Designing a Minibinder for a Rosaceae NB-ARC Domain-Containing Protein

The target is an NB-ARC domain-containing protein from the Rosaceae, and the sequence used may represent just one of its domains. The site is a series of strands with adjoining loops and a few helical residues.

Target sequence: MASCSKLDTLPHGMNLNSHEKLSIAYCNGLTPILEQGLSSNLTHLTIWKPYNCKPLSHWGLTLNRLTSLKELWLGGVDLRLSSFPPEGEEMLLPKSLIILNISDFPNLRHPSSQGYRFLTSLESLEICDCPKLEYFPEDLALSLTQLRIYDHCPVLRKRYKPGNAKDWAIIAHIPYIDIGDLPLEQ

Starting binder, 63 residues: MTLREQIDRLREILAAVPDSGEVVIDTPVEPGHLLIADSTADEVREELRRHIRILQYREAAEQ

Backbone model:
């Protein structure tokens, strides 16, 4: 298993501060980078399947400080997590966020009770490969313009389909709803 | 940069991934956007394909 040692030794004069968008996948050195702080200029951040990363409950305000962040993708970052954001971490996500993607949380069962209350700018929620997730954060249904639930989310996909009138009614007013599989790569 | 242009750029990066071994990707997808991945060639390709699929999904939603 390779380590992402380049995050700790980025080329001189070419650091993370010069970029508005950052995508980090399969990297071992993520926790120290988060602790040092990412650039406040970031508008897009993807973190995908980091190795040896601290649980989300230990991230504190590292993401919340990204006051320009518009889009966040968190995939496979906390394999044991059962509620997202973790209970008690209502300030995990920055208020500026417009698009949130959560993916590959194999043990996630519920949205947390208070983790979404400050996301007043959020327009799009995407959930991918969360096989045990039973509900999306339904309080967001009044403000979302897009809801996407795809790939291996069998419990969510069964709950939120037009034939289940009660559950469908919770989300039916969202202008764009896509529940299914992602298109094949072409 | 449009979603289609981003997808095309990622396909170029994907095509450049070696057949096997350990791979470090540290390359701009577009001006101001840095992609970092450091793993086996197969896992790096998996990440690139995942990213492409999600952008394709968003492109379809924009009509």
């Amino acid at each position: 298993m390779a380590s992402c040692s380049k995050l700790d030794t980025l080329p001189h004069g070419m650091n993370l501060n010069s970029h508005e968008k950052l995508s980090i996948a399969y990297c071992n050195g993520l926790t120290p980078i988060l602790e040092q702080g990412l650039s406040s200029n970031l508008t897009h951040l993807t973190i995908w399947k980091p190795y040896n990363c601290k649980p989300l409950s230990h991230w504190g305000l590292t993401l919340n400080r990204l006051t320009s962040l518009k889009e966040l993708w968190l995939g496979g970052v906390d394999l044991r997590l059962s509620s997202f954001p973790p209970e008690g971490e209502e300030m995990l996500l920055p208020k500026s966020l417009i698009i949130l993607n959560i993916s590959d949380f194999p043990n996630l069962r519920h949205p947390s009770s208070q983790g979404y209350r400050f996301l007043t700018s959020l327009e799009s929620l995407e959930i991918c490969d969360c096989p045990k997730l039973e509900y999306f954060p339904e309080d967001l249904a009044l403000s979302l313009t897009q809801l996407r639930i795809y790939d291996h989310c069998p419990v969510l996909r069964k709950r939120y389909k037009p034939g289940n009138a009660k559950d469908w009614a919770i989300i039916a007013h969202i202008p764009y709803i896509d529940i299914g599989d992602l298109p094949l790569e072409q | 940069m449009t979603l289609r242009e981003q997808i095309d750029r990622l396909r170029e990066i994907l095509a450049a991934v070696p057949d096997s071994g350990e791979v470090v990707i540290d390359t701009p997808v577009e001006p101001g956007h840095l992609l970092i991945a450091d793993s086996t060639a197969d896992e790096v390709r998996e990440e690139l394909r995942r990213h492409i699929r999600i952008l394709q999904y968003r492109e379809a939603a924009e009509q």

Structures and outcomes here are computed rather than measured, with each swap's effect inferred from how a structure prediction model scores the interface. Every mutant is made from the running best and compared with it, beginning with the starting binder, which the model cannot place confidently on the target.

1. What does R50V, in the binder's second helix, do? Prediction: binding is weaker. Valine replaces a long, positive side chain with a short, branched one. Neither version has a reliable pose, so contacts cannot explain the drop, and the starting binder stays.

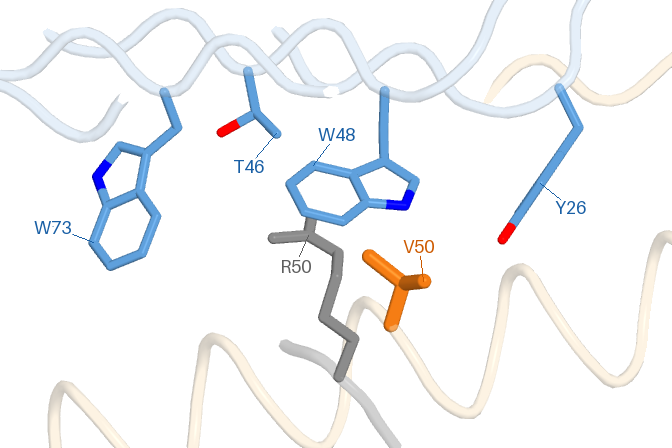
R50V near target Tyr26, Thr46, Trp48 and Trp73, with the old side chain gray, the new one orange and target residues blue. Throughout, dashed lines are the polar contacts of just the one model drawn; the description keeps to bonds found in a majority of the models.

2. What about I52A, in the same helix? Prediction: binding is essentially unchanged. The isoleucine version has no dependable pose, and the smaller alanine makes no consistent contact with the target. The swap is not kept.

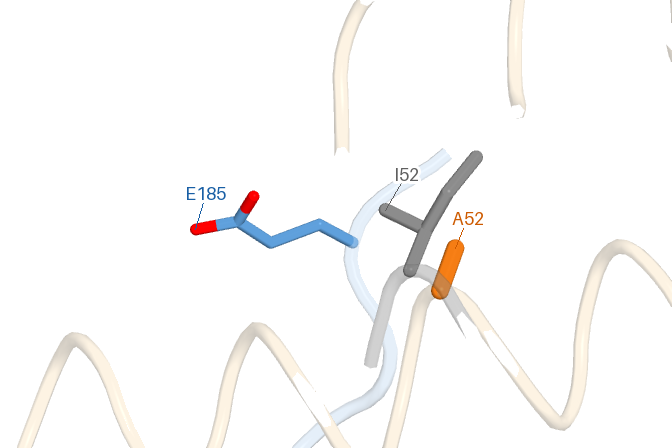
I52A, shown with target Glu185.

3. How does E47F, also in the second helix, fare? Prediction: binding is greatly improved. With glutamate the binder's placement was uncertain, whereas phenylalanine settles against target Ala25, Tyr26 and Trp48. This largely nonpolar, aromatic patch probably suits a ring better than a carboxylate, which is costly to strip of water. The mutant becomes the running best.

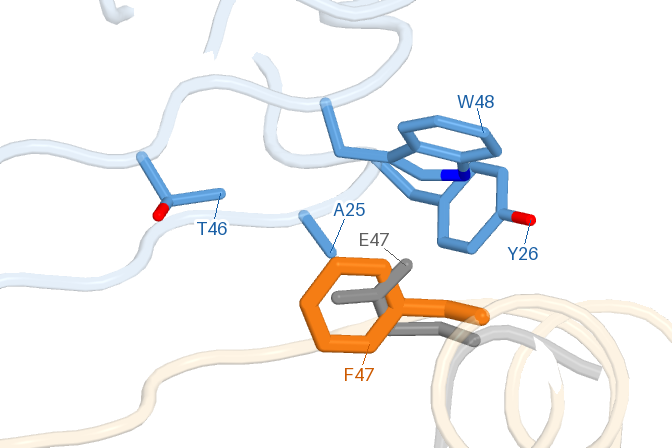
E47F with target Ala25, Tyr26, Thr46 and Trp48.

4. What follows from L34P, in the binder's second strand? Prediction: binding is reduced. Leucine lay against target His12, His19 and Leu22, with backbone hydrogen bonds to Lys21 and Ser23. Proline touches target Met14 and His19 and keeps only the Ser23 bond, while binder Gly32 loses its backbone bonds to target Glu20 and Lys21. Having no amide hydrogen, proline probably frays the strand pairing, and the altered packing may add to the cost. Leucine stays.

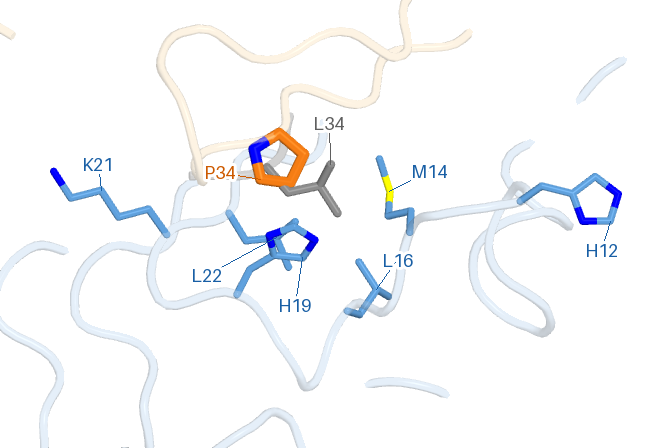
L34P with target His12, Met14, His19, Lys21 and Leu22.

5. Back in the second helix, what does R50K do? Prediction: binding is about the same. Arginine rested on target Trp48 and formed salt bridges with Asp104, Asp129 and Asp151. Lysine keeps all but the Asp151 bridge, suggesting that either long, positive side chain can serve this acidic cluster. The running best is retained.

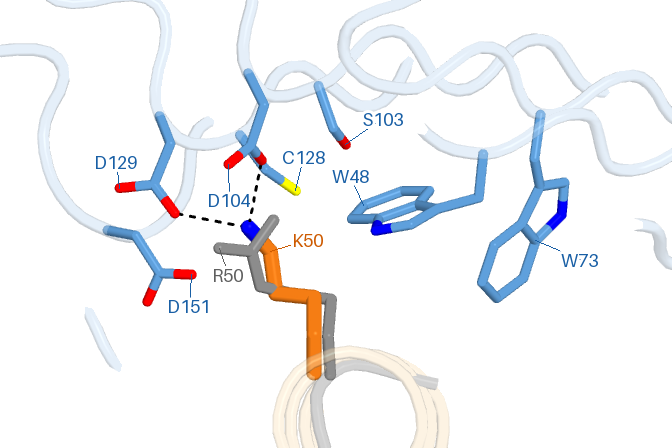
R50K with target Trp48, Asp104, Asp129 and Asp151.

6. How does the second strand respond to I36Y? Prediction: there is no clear change in binding. Tyrosine gives up isoleucine's contact with target Leu7 but preserves the backbone hydrogen bonds to Ser23 and Ala25. The backbone seems to matter more here than the side chain. The swap is set aside.

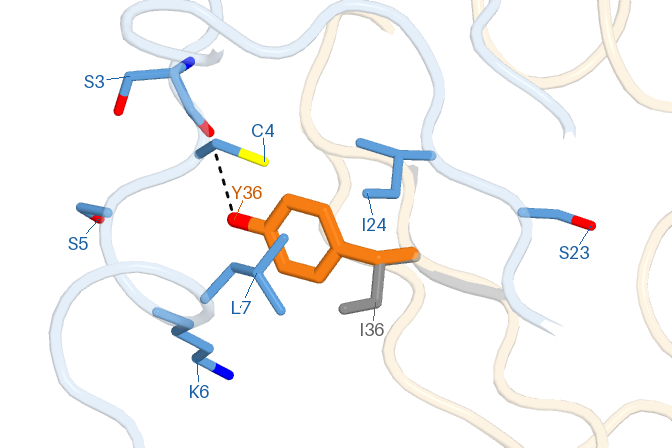
I36Y with target Lys6, Leu7, Ser23 and Ile24.

7. And L34Y, on the same strand? Prediction: the swap impairs binding. Both backbone bonds, to target Lys21 and Ser23, survive, but tyrosine packs only against His19. Like proline, it loses target His12 and Leu22, so leucine's fit among these side chains probably counts in its own right. Leucine again stays.

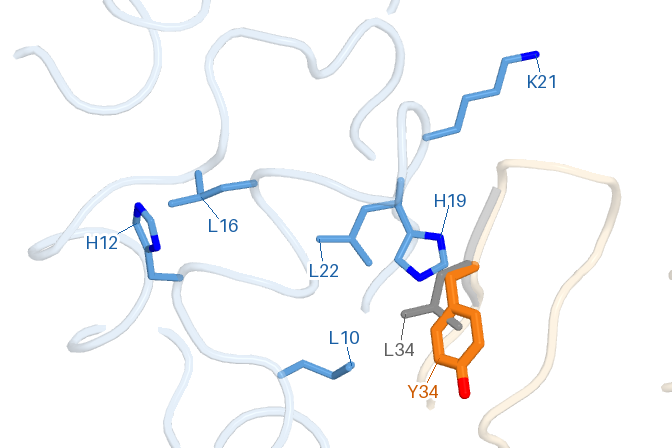
L34Y with target His12, His19, Lys21 and Leu22.

8. What happens when S39G, in the second strand, joins R45K, R50K and Y57M, in the second helix? Prediction: binding is stronger. Glycine gives up serine's hydrogen bond to target Tyr51 and only grazes Tyr26 and Tyr51, while binder Glu43 gains packing against that Tyr51. Binder Asp38 trades target Cys4 for Cys27. Position 45 makes no lasting contact either way, binder Lys50 bridges two aspartates as in mutant 5, and methionine takes tyrosine's place against target Tyr150. R50K alone was neutral, and no single swap can be credited. All four enter the running best.

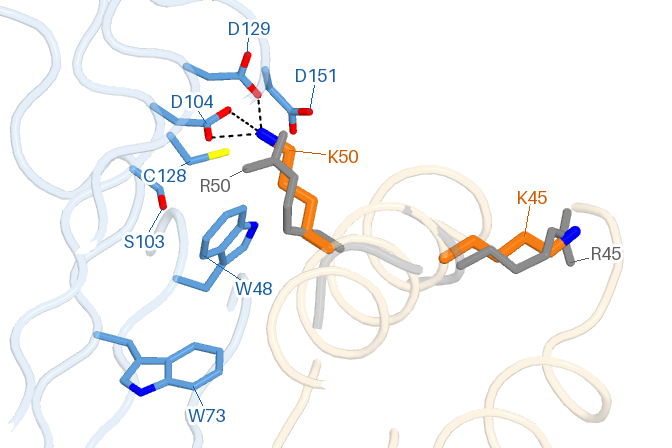
R50K and R45K, with target residues including Trp48, Asp104, Asp129 and Asp151.

9. What is the effect of V44F, in the second helix? Prediction: binding is weaker. Phenylalanine, like valine, merely brushes target Tyr26. Binder Met57 gains target Arg148, but binder Asp38 and Glu43 lose their packing against target Cys27 and Tyr51, respectively. The extra bulk may unsettle its neighbours while adding little itself. Valine is kept.

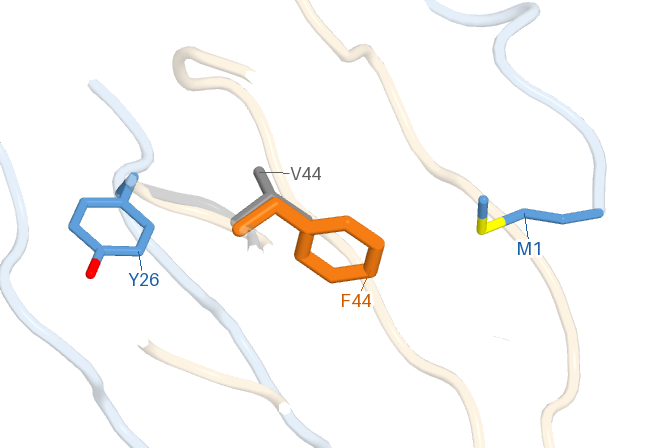
V44F with target Met1 and Tyr26.

10. What does H51W do, further along that helix? Prediction: binding is improved. Histidine packed against target Trp73 alone, and tryptophan reaches Ser23 as well. Binder Phe47 and Lys50 now also meet target Trp73, and binder Met57 meets target Arg148. The larger ring plausibly fills space and seats the helix more snugly. This is the new running best.

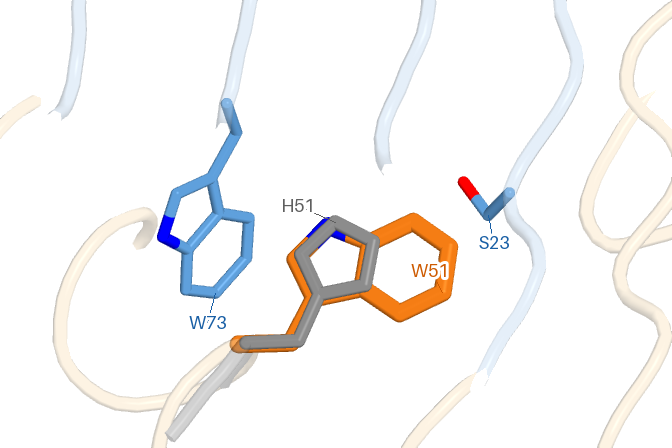
H51W with target Ser23 and Trp73.

11. How do E30R and L35M, in the strands, combine with F47V and A61V, in the second helix? Prediction: binding is greatly reduced. Arginine forfeits glutamate's salt bridge to target Lys21, and methionine only skims target Ser23, where leucine packed. Binder Val47 keeps target Ala25, Tyr26 and Trp48 but loses Thr46 and Trp73, while binder Val61 touches target Tyr176 as alanine did. Charge reversal and thinner packing are both plausible causes, but cannot be separated. None is carried forward.

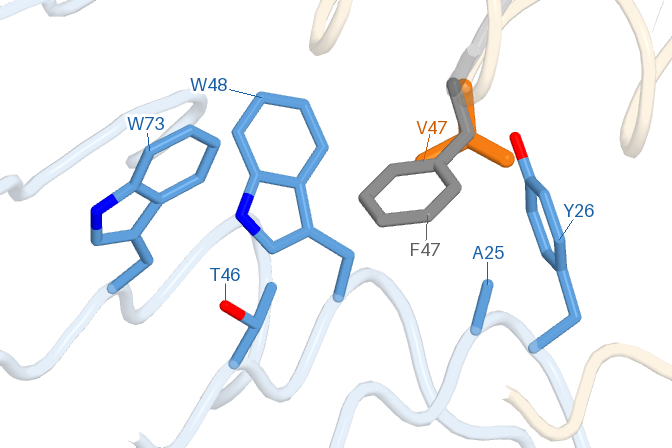
F47V with target Ala25, Tyr26, Thr46, Trp48 and Trp73.

12. What about L35Y and A37H, in the second strand, with M57R and R58W, in the second helix? Prediction: this mutant is far inferior by the score. Tyrosine still packs against target Ser23, and histidine meets Ala25 and Tyr26, where alanine hardly reached the target. Binder Arg57 adds salt bridges to target Glu126 and Asp151. Binder Trp58 packs broadly but gives up arginine's bridges to target Glu71 and Glu126. Binder Glu43 and Phe47 also lose contacts with target Tyr26. New contacts evidently need not make up for those displaced, though no one swap can be blamed. All four are dropped.

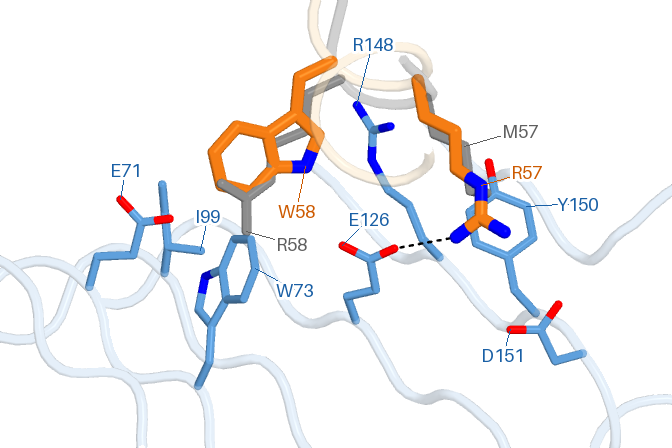
R58W and M57R with target Glu71, Trp73, Glu126, Arg148, Tyr150 and Asp151.

13. What does V24G do in the first strand? Prediction: binding is much as before. Valine lay against target Lys6, and glycine has no persistent contact, so this interaction appears dispensable. The running best stands.

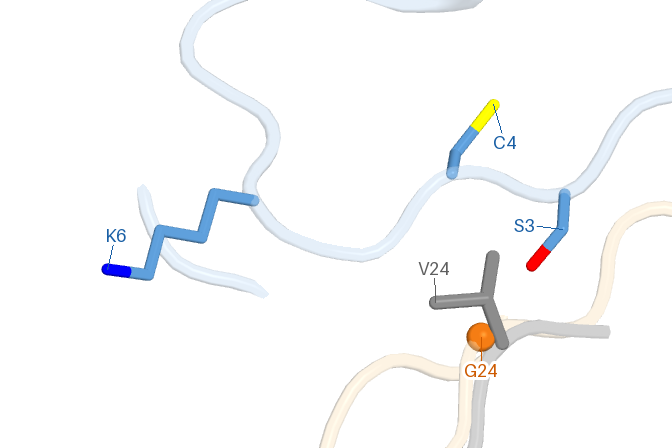
V24G with target Ser3, Cys4 and Lys6.

14. How does L35K fare, in the second strand? Prediction: binding is much weaker. Lysine scarcely touches target Ser23, against which leucine packed. In the second helix, binder Ile54 loses target Glu126 and binder Met57 loses target Arg148. Leucine may help hold strand and helix in position, a role a charged side chain would fill poorly. Methionine and tyrosine here also appeared in much poorer mutants, though alongside other swaps. Leucine remains.

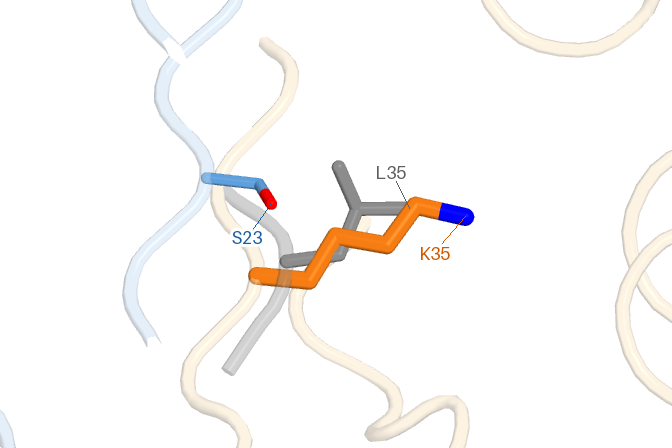
L35K with target Ser23.

15. What comes of E22Y, in the first strand? Prediction: binding is effectively unchanged. Glutamate had no regular partner, whereas tyrosine lies against target Lys6, and binder Asp26 gains a hydrogen bond to target His19. Three packing contacts along the second helix disappear, perhaps offsetting these gains. The swap is not adopted.

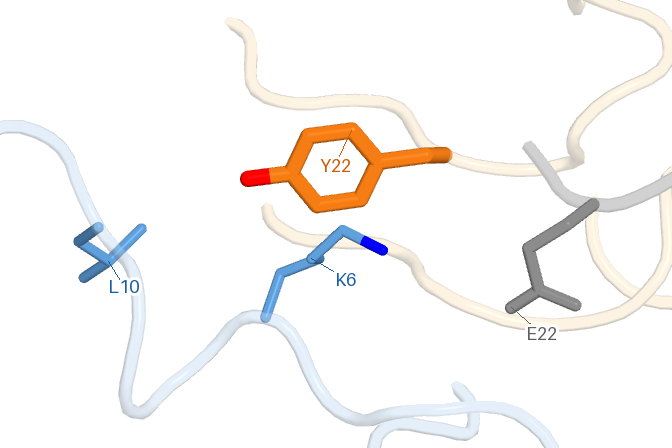
E22Y with target Lys6 and Leu10, the old binder laid onto the new pose.

The overall best is mutant 10, carrying S39G, R45K, E47F, R50K, H51W and Y57M. Its modelled interface is confident, and its predicted binding is far stronger than the starting binder's.

Final sequence: MTLREQIDRLREILAAVPDSGEVVIDTPVEPGHLLIADGTADEVKEFLRKWIRILQMREAAEQ

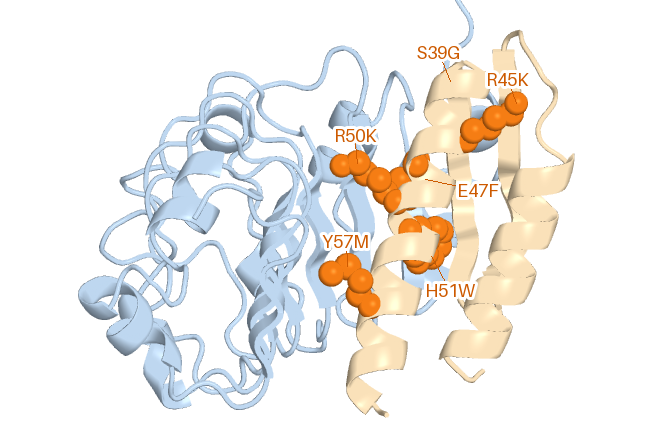
The final complex, with the target pale blue, the binder pale orange and side chains that differ from the start as orange spheres.

What does this target want? The predictions favor a binder whose backbone, from Gly32 to Asp38, pairs with the target's Glu20 to Ala25 stretch, with leucine at binder positions 34 and 35. On the second helix they favor large aromatics: Phe47 against target Ala25, Tyr26 and Trp48, and Trp51 against target Trp73. Binder position 50 takes lysine or arginine, facing target Asp104 and Asp129. Binder Glu30 and Arg58 also meet opposite charges, on target Lys21 and on Glu71 and Glu126 respectively, though neither was tested alone. Binder positions 22, 24 and 36 tolerate the swaps tried. The predictions argue against proline or tyrosine at 34, lysine at 35, phenylalanine at 44 and glutamate at 47.